The binder, an antibody Fv, covered a strand face of a sulfur carrier protein, the neighbouring loops and the C-terminal tail that ends in two glycines.

Target sequence: MTQHVVYVNGEARPLREETVAELLQSIGLPPEKPGIAVAVNAEIVPREAWRTHRLNPNDRVEIVQAVAGG

Starting Fv: VH: QVQLQQSGPRLVRPSQTLSLTCAISGDSVSNSKILWSWIRQSPSRGLEWLGRTYLGSIQYNDYAVSVKSRITVNPDTSRNQFTLQLNSVTPEDTALYYCARYPVLLVIGEDDGAYWGQGTLVTVSS VL: QSALTQPASVSGSPGQSITISCTGTSSDIGGYDDVSWYQQHPDKAPKVLLYEVSKRISGVSSRFSGSKSGNTASLTISGLQAEDQADYHCSSLTSSDEVVFGGGTKLTVL

Predicted complex (target, then binder):
Amino acid sequence: MTQHVVYVNGEARPLREETVAELLQSIGLPPEKPGIAVAVNAEIVPREAWRTHRLNPNDRVEIVQAVAGG
Amino acid sequence: QVQLQQSGPRLVRPSQTLSLTCAISGDSVSNSKILWSWIRQSPSRGLEWLGRTYLGSIQYNDYAVSVKSRITVNPDTSRNQFTLQLNSVTPEDTALYYCARYPVLLVIGEDDGAYWGQGTLVTVSS
Amino acid sequence: QSALTQPASVSGSPGQSITISCTGTSSDIGGYDDVSWYQQHPDKAPKVLLYEVSKRISGVSSRFSGSKSGNTASLTISGLQAEDQADYHCSSLTSSDEVVFGGGTKLTVL
């Protein structure tokens, strides 16, 4: 059985039919939350595109979350 | 085991540049799961976040608005360290400066999520 | 001039419960569930106790709990012990992507 994956900060996870916004929600990061930056394949995805940017197999996603305290 | 070793001058004169270094052992400054931060603490202002750097396939930096015009944080992979430069200092910049290692995602984990250096007291005075 | 307001000091006796408040605005504590609490003993760096309002860092005692209501977050320490005597700081993310801290609360265990 073949599973498609994406990599989130280097960690492989199963790819679902999902946008950037849906990926964020699935890992507990509401897309409305401030302080989140997302890059896909070394290119920043602006916040206004998160709800329409669909993820593809083997996409390399980098999520940087500003956190309380640092 | 991760360790952060801070270094830099402890006295800086007004209008000069404060430069501090945080050397990393037990991890890489280019770890795509980590944010590298500078925070300072003073009696009058308490804890203040200054800025952070992320170095993965891209470099991503954030700075506090209050210092954004004067601050630079740079990762250095060759020395496995990151630096703070704060230009045009005044006595109001006198503080205990910390470097810190934070995970990029604070989703539930076994780790406490942060290692702080022990701090470098920097006095800005004539 | 901290962005978040904490009482300057709180005291309690061993075995009691105490609560430390942290008040902000709808642009930080009130708007998001991204509040952290730090413990700082004298001459030491702060250590994270809680994140996302109420989630404990691994290894932190269940005597430490967090909550928020409106623009105020609270840290509750039950069963006070002598080693709980320290400074406690809250922090929050703001709508402008900044991190802000409270002014700190000195807890004295009498």

All structures were modelled, and each change's effect on binding was computed rather than measured. Numbering runs sequentially along each chain, not by an antibody scheme. Binder residues are marked VH or VL, and unmarked residues belong to the target. Each mutant was built on, and compared with, the incumbent, the best design up to that point.

## Mutant 1

VH S37->I with VL Y32->F was predicted to be neutral. The isoleucine rested against the target's terminal G70, where serine had made a hydrogen bond to the backbone. The phenylalanine in CDR-L1 met P34 as tyrosine had. VH Y102 lost its hold on G69 and G70, while VL E52 gained a salt bridge to K33, so gains and losses may have cancelled. Neither swap was kept.

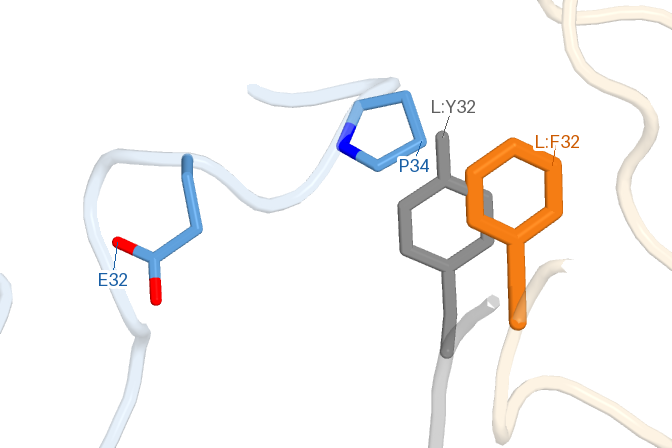
VL Y32->F beside target E32 and P34, with the old side chain gray, the new one orange and target residues blue. Here and below, any dashes link polar atoms that lie close in one sampled model; some don't hold up in repeat predictions, and the text doesn't count them.

## Mutant 2

VL S95->H, in CDR-L3, left predicted binding about the same. Serine had only grazed P34, and histidine found no lasting partner, suggesting a peripheral position. The starting design remained the incumbent.

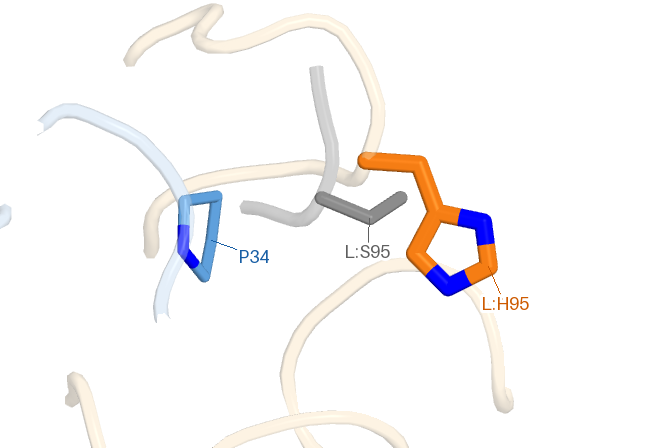
VL S95->H near target P34.

## Mutant 3

VH L106->Y, in CDR-H3, outperformed the incumbent in silico. Leucine had lain against V67 in the tail, whereas the larger aromatic side chain reached the hydrophobic V8 and I27. Its neighbour VH L105 gained a backbone-to-backbone hydrogen bond with Q65, and framework VH W49 bonded to the G70 backbone. These gains plausibly outweighed the losses, which included the bond from VH Y102 to G69. This mutant became the incumbent.

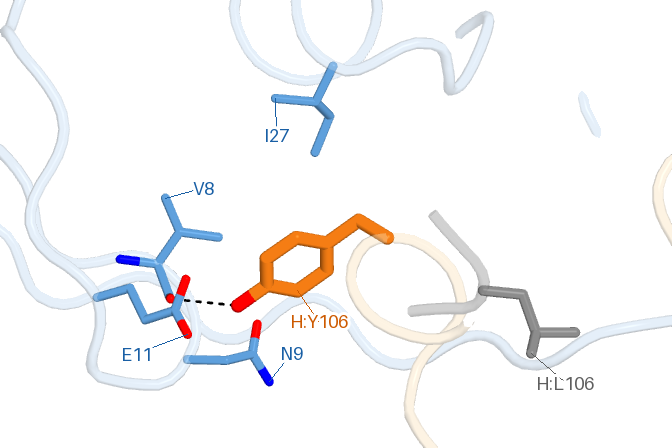
VH L106->Y with target V8, N9, E11 and I27, the old binder superimposed on the new pose.

## Mutant 4

With VH I58->R, predicted binding was weaker. The CDR-H2 isoleucine had sat against A39, A42 and I44, but arginine only skimmed the last two, and nearby VH Y60 lost A37. A long, charged side chain appeared ill suited to this nonpolar patch, and the swap was dropped.

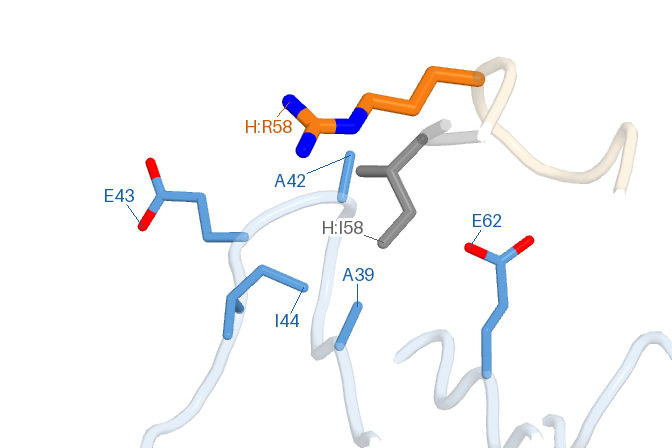
VH I58->R among target A39, A42, E43, I44 and E62.

## Mutant 5

VH S37->Q, in CDR-H1, was inferior by the score. Glutamine still hydrogen-bonded to the G70 backbone, but the pose shifted, VH I58 left I44 and VH L105 lost its backbone bond with Q65. Accommodating a longer side chain at the tail's tip may have displaced these contacts. Serine stayed.

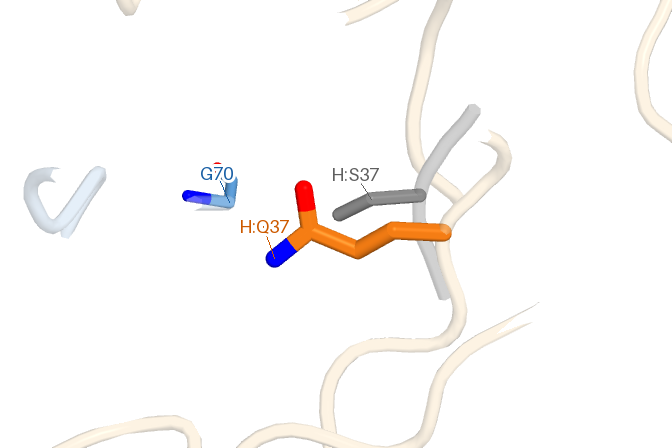
VH S37->Q next to target G70.

## Mutant 6

The pair VH Y106->T and VL D34->F was predicted to bind far more weakly. Threonine gave up V8 and I27 and merely brushed Q65. In CDR-L1, phenylalanine touched K33 and P34 but removed a negative charge beside that lysine. The salt bridge from VH K33 to target E11 also disappeared. Either swap could have driven the decline, and both were discarded.

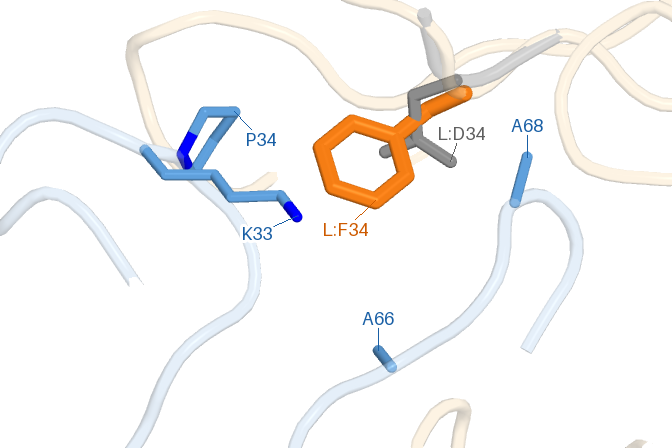
VL D34->F with target K33, P34, A66 and A68, the old binder superimposed on the new pose.

## Mutant 7

VH Y102->S underperformed in silico. The CDR-H3 tyrosine had lined the tail along A66, V67, G69 and G70, whereas serine hardly reached V67 and G70. The hydrogen bonds from VH S37 to G70 and VH L105 to Q65 went too, suggesting that the ring helped seat the tail. The incumbent stood.

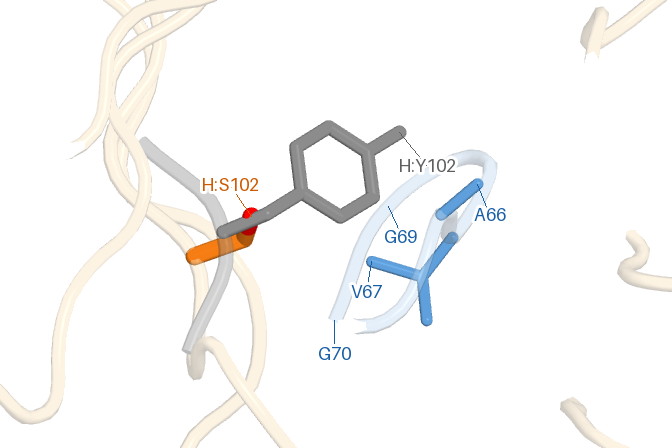
VH Y102->S alongside target A66, V67, G69 and G70.

## Mutant 8

Combining VH Y54->L with VL V99->S made predicted binding stronger. In CDR-H2, leucine retained contact with V64 but surrendered the tyrosine's hydrogen bonds to N9 and E62. In CDR-L3, serine preserved valine's contact with G69 and added hydrogen bonds to the G69 and G70 backbone. VH R52 also bonded to G70, although the salt bridge from VH K33 to target E11 was lost.

Glycines leave their backbone accessible, so a small hydroxyl plausibly suited this spot, but neither swap was tested alone. Both were carried forward in the new incumbent.

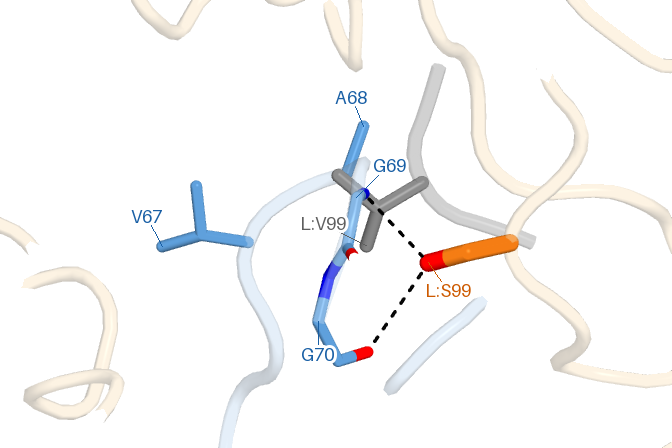
VL V99->S beside target V67, A68, G69 and G70.

## Mutant 9

VL S92->Y, in CDR-L3, came out about level by the score. Both side chains made only glancing contact with A68, so the added ring apparently found little to engage. It was not retained.

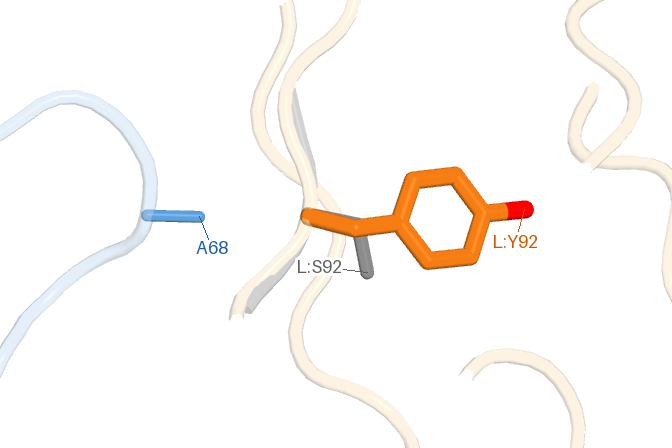
VL S92->Y near target A68.

## Mutant 10

The swap VL L93->W was predicted to be deleterious. Leucine had touched P34 and A68. Tryptophan kept both, extended to Q65, V67 and G70, and hydrogen-bonded to the A66 backbone. However, VH R52 lost its contact with A66 and its bond to G70. The bulky indole may have disturbed the tail's fit against VH despite its own wider reach. Leucine stayed.

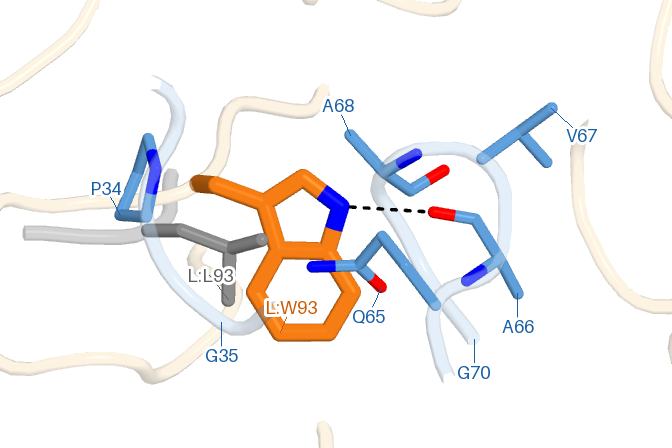
VL L93->W with target P34, G35, Q65, A66, V67, A68 and G70.

## Mutant 11

VH Y60->K together with VH Y102->V underperformed the incumbent in silico. The CDR-H2 tyrosine had spanned A37, A39, I44, E62 and V64, with a hydrogen bond to E62. Lysine held only A37 and I44 and formed no salt bridge with the glutamate. In CDR-H3, valine kept G70 but lost V67 and G69. Both swaps thinned the interface, their shares were unresolved, and neither was kept.

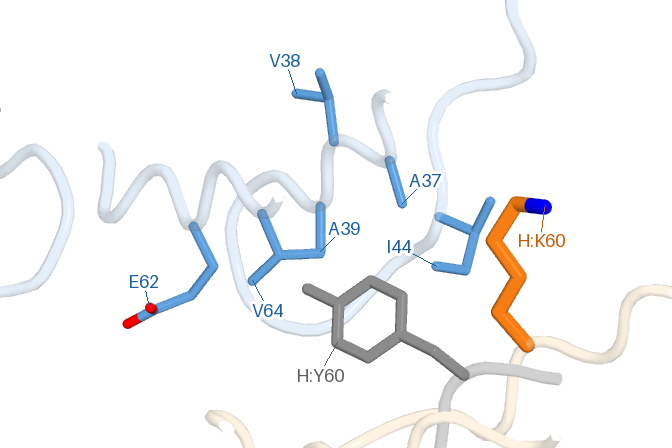
VH Y60->K over target A37, V38, A39, I44, E62 and V64.

## Mutant 12

VH Y60->H, on its own, gave weaker predicted binding. Like lysine, histidine retained only A37 and I44, and the backbone of VH S57 again lost its bond to E62. A smaller ring seemed unable to replace tyrosine's combination of reach and hydroxyl. The incumbent was unchanged.

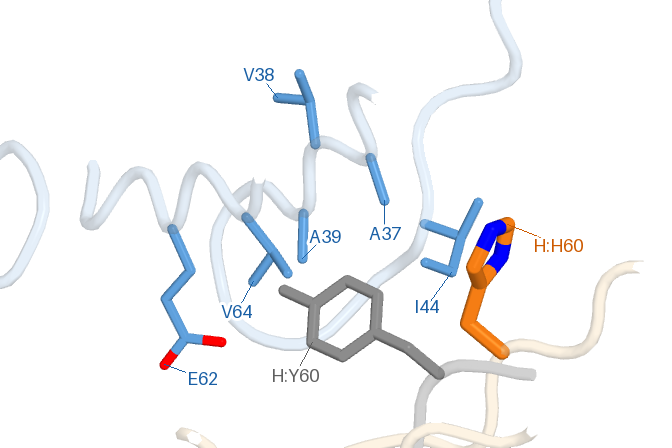
VH Y60->H over target A37, V38, A39, I44, E62 and V64.

## Mutant 13

For VH S57->T, the predicted effect was neutral. Threonine preserved the contact with A42 and both the backbone and side-chain hydrogen bonds to E62. Its extra methyl group seemed tolerated without adding much, and serine was retained.

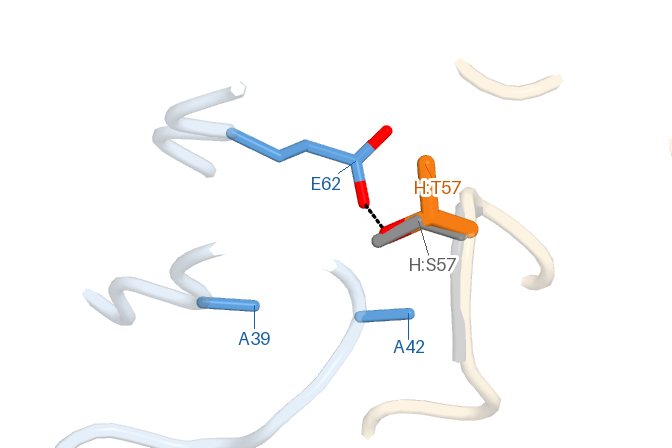
VH S57->T beside target A39, A42 and E62.

## Mutant 14

The mutant carrying VH R52->L and VL D34->Q was inferior by the score. The CDR-H2 arginine had contacted A66 and hydrogen-bonded to the G70 backbone, while leucine scarcely reached G70. Glutamine stayed against K33 but could not replace aspartate's salt bridge. VH Y60 also lost its bond to E62. Removing either charged side chain may have mattered, and the pair was set aside.

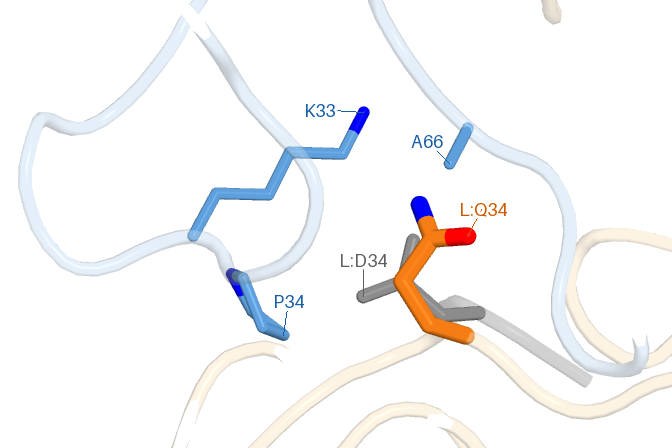
VL D34->Q with target K33, P34 and A66.

## Mutant 15

VL E52->L, in CDR-L2, performed about as well as the incumbent in silico. Glutamate and leucine each lay at the edge of K33's reach, so this charge appeared to contribute little. The swap was not adopted.

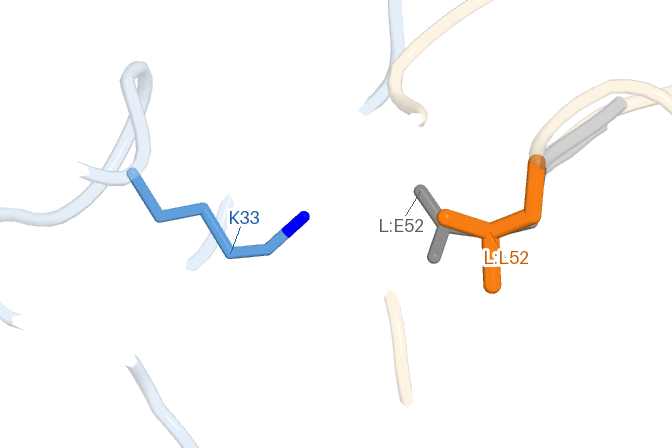
VL E52->L near target K33.

## Final design

Mutant 8 was the best overall, differing from the start by VH Y54->L, VH L106->Y and VL V99->S. It was predicted to bind far more tightly than the starting Fv, and its interface was modelled with confidence.

Final Fv: VH: QVQLQQSGPRLVRPSQTLSLTCAISGDSVSNSKILWSWIRQSPSRGLEWLGRTLLGSIQYNDYAVSVKSRITVNPDTSRNQFTLQLNSVTPEDTALYYCARYPVLYVIGEDDGAYWGQGTLVTVSS VL: QSALTQPASVSGSPGQSITISCTGTSSDIGGYDDVSWYQQHPDKAPKVLLYEVSKRISGVSSRFSGSKSGNTASLTISGLQAEDQADYHCSSLTSSDESVFGGGTKLTVL

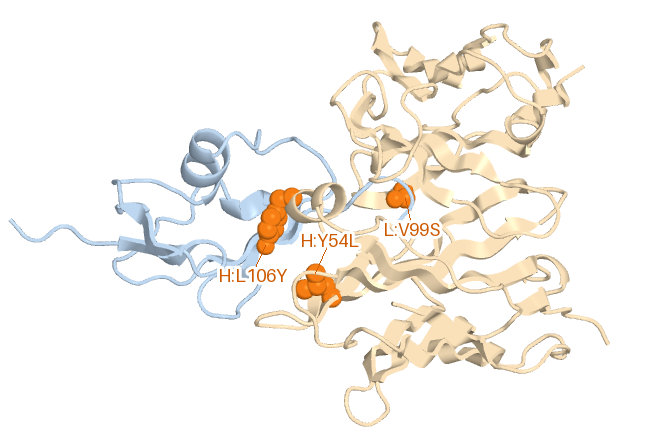
The whole final complex, with the target pale blue, the binder pale orange and side chains that differ from the start as orange spheres.

## What this target wants

The predictions favored enclosing the target's tail between VH and VL with hydrogen-bond partners for its backbone. VL S36, Y38, S91 and S99 supplied these on one side, and VH W49, R52 and Y102 on the other, while VH L105 paired backbones with Q65. Tyrosine was preferred to leucine at VH 106, although its contacts with V8 and I27 were not evident in the final model, leaving its role uncertain.

On the strand face, the predictions favored nonpolar contact from VH I58, tyrosine at VH 60, and a design with leucine at VH 54 against V64. Serine or threonine at VH 57 served E62 about equally. At the neighbouring loop, the best design placed acidic VL D34 beside K33, though that aspartate was only ever replaced in paired swaps.

The predictions argued against arginine at VH 58, against trading the tyrosines at VH 60 and VH 102 for smaller side chains, and against crowding the tail with glutamine at VH 37 or tryptophan at VL 93. The peripheral swaps at VL 52, 92 and 95 made little computed difference.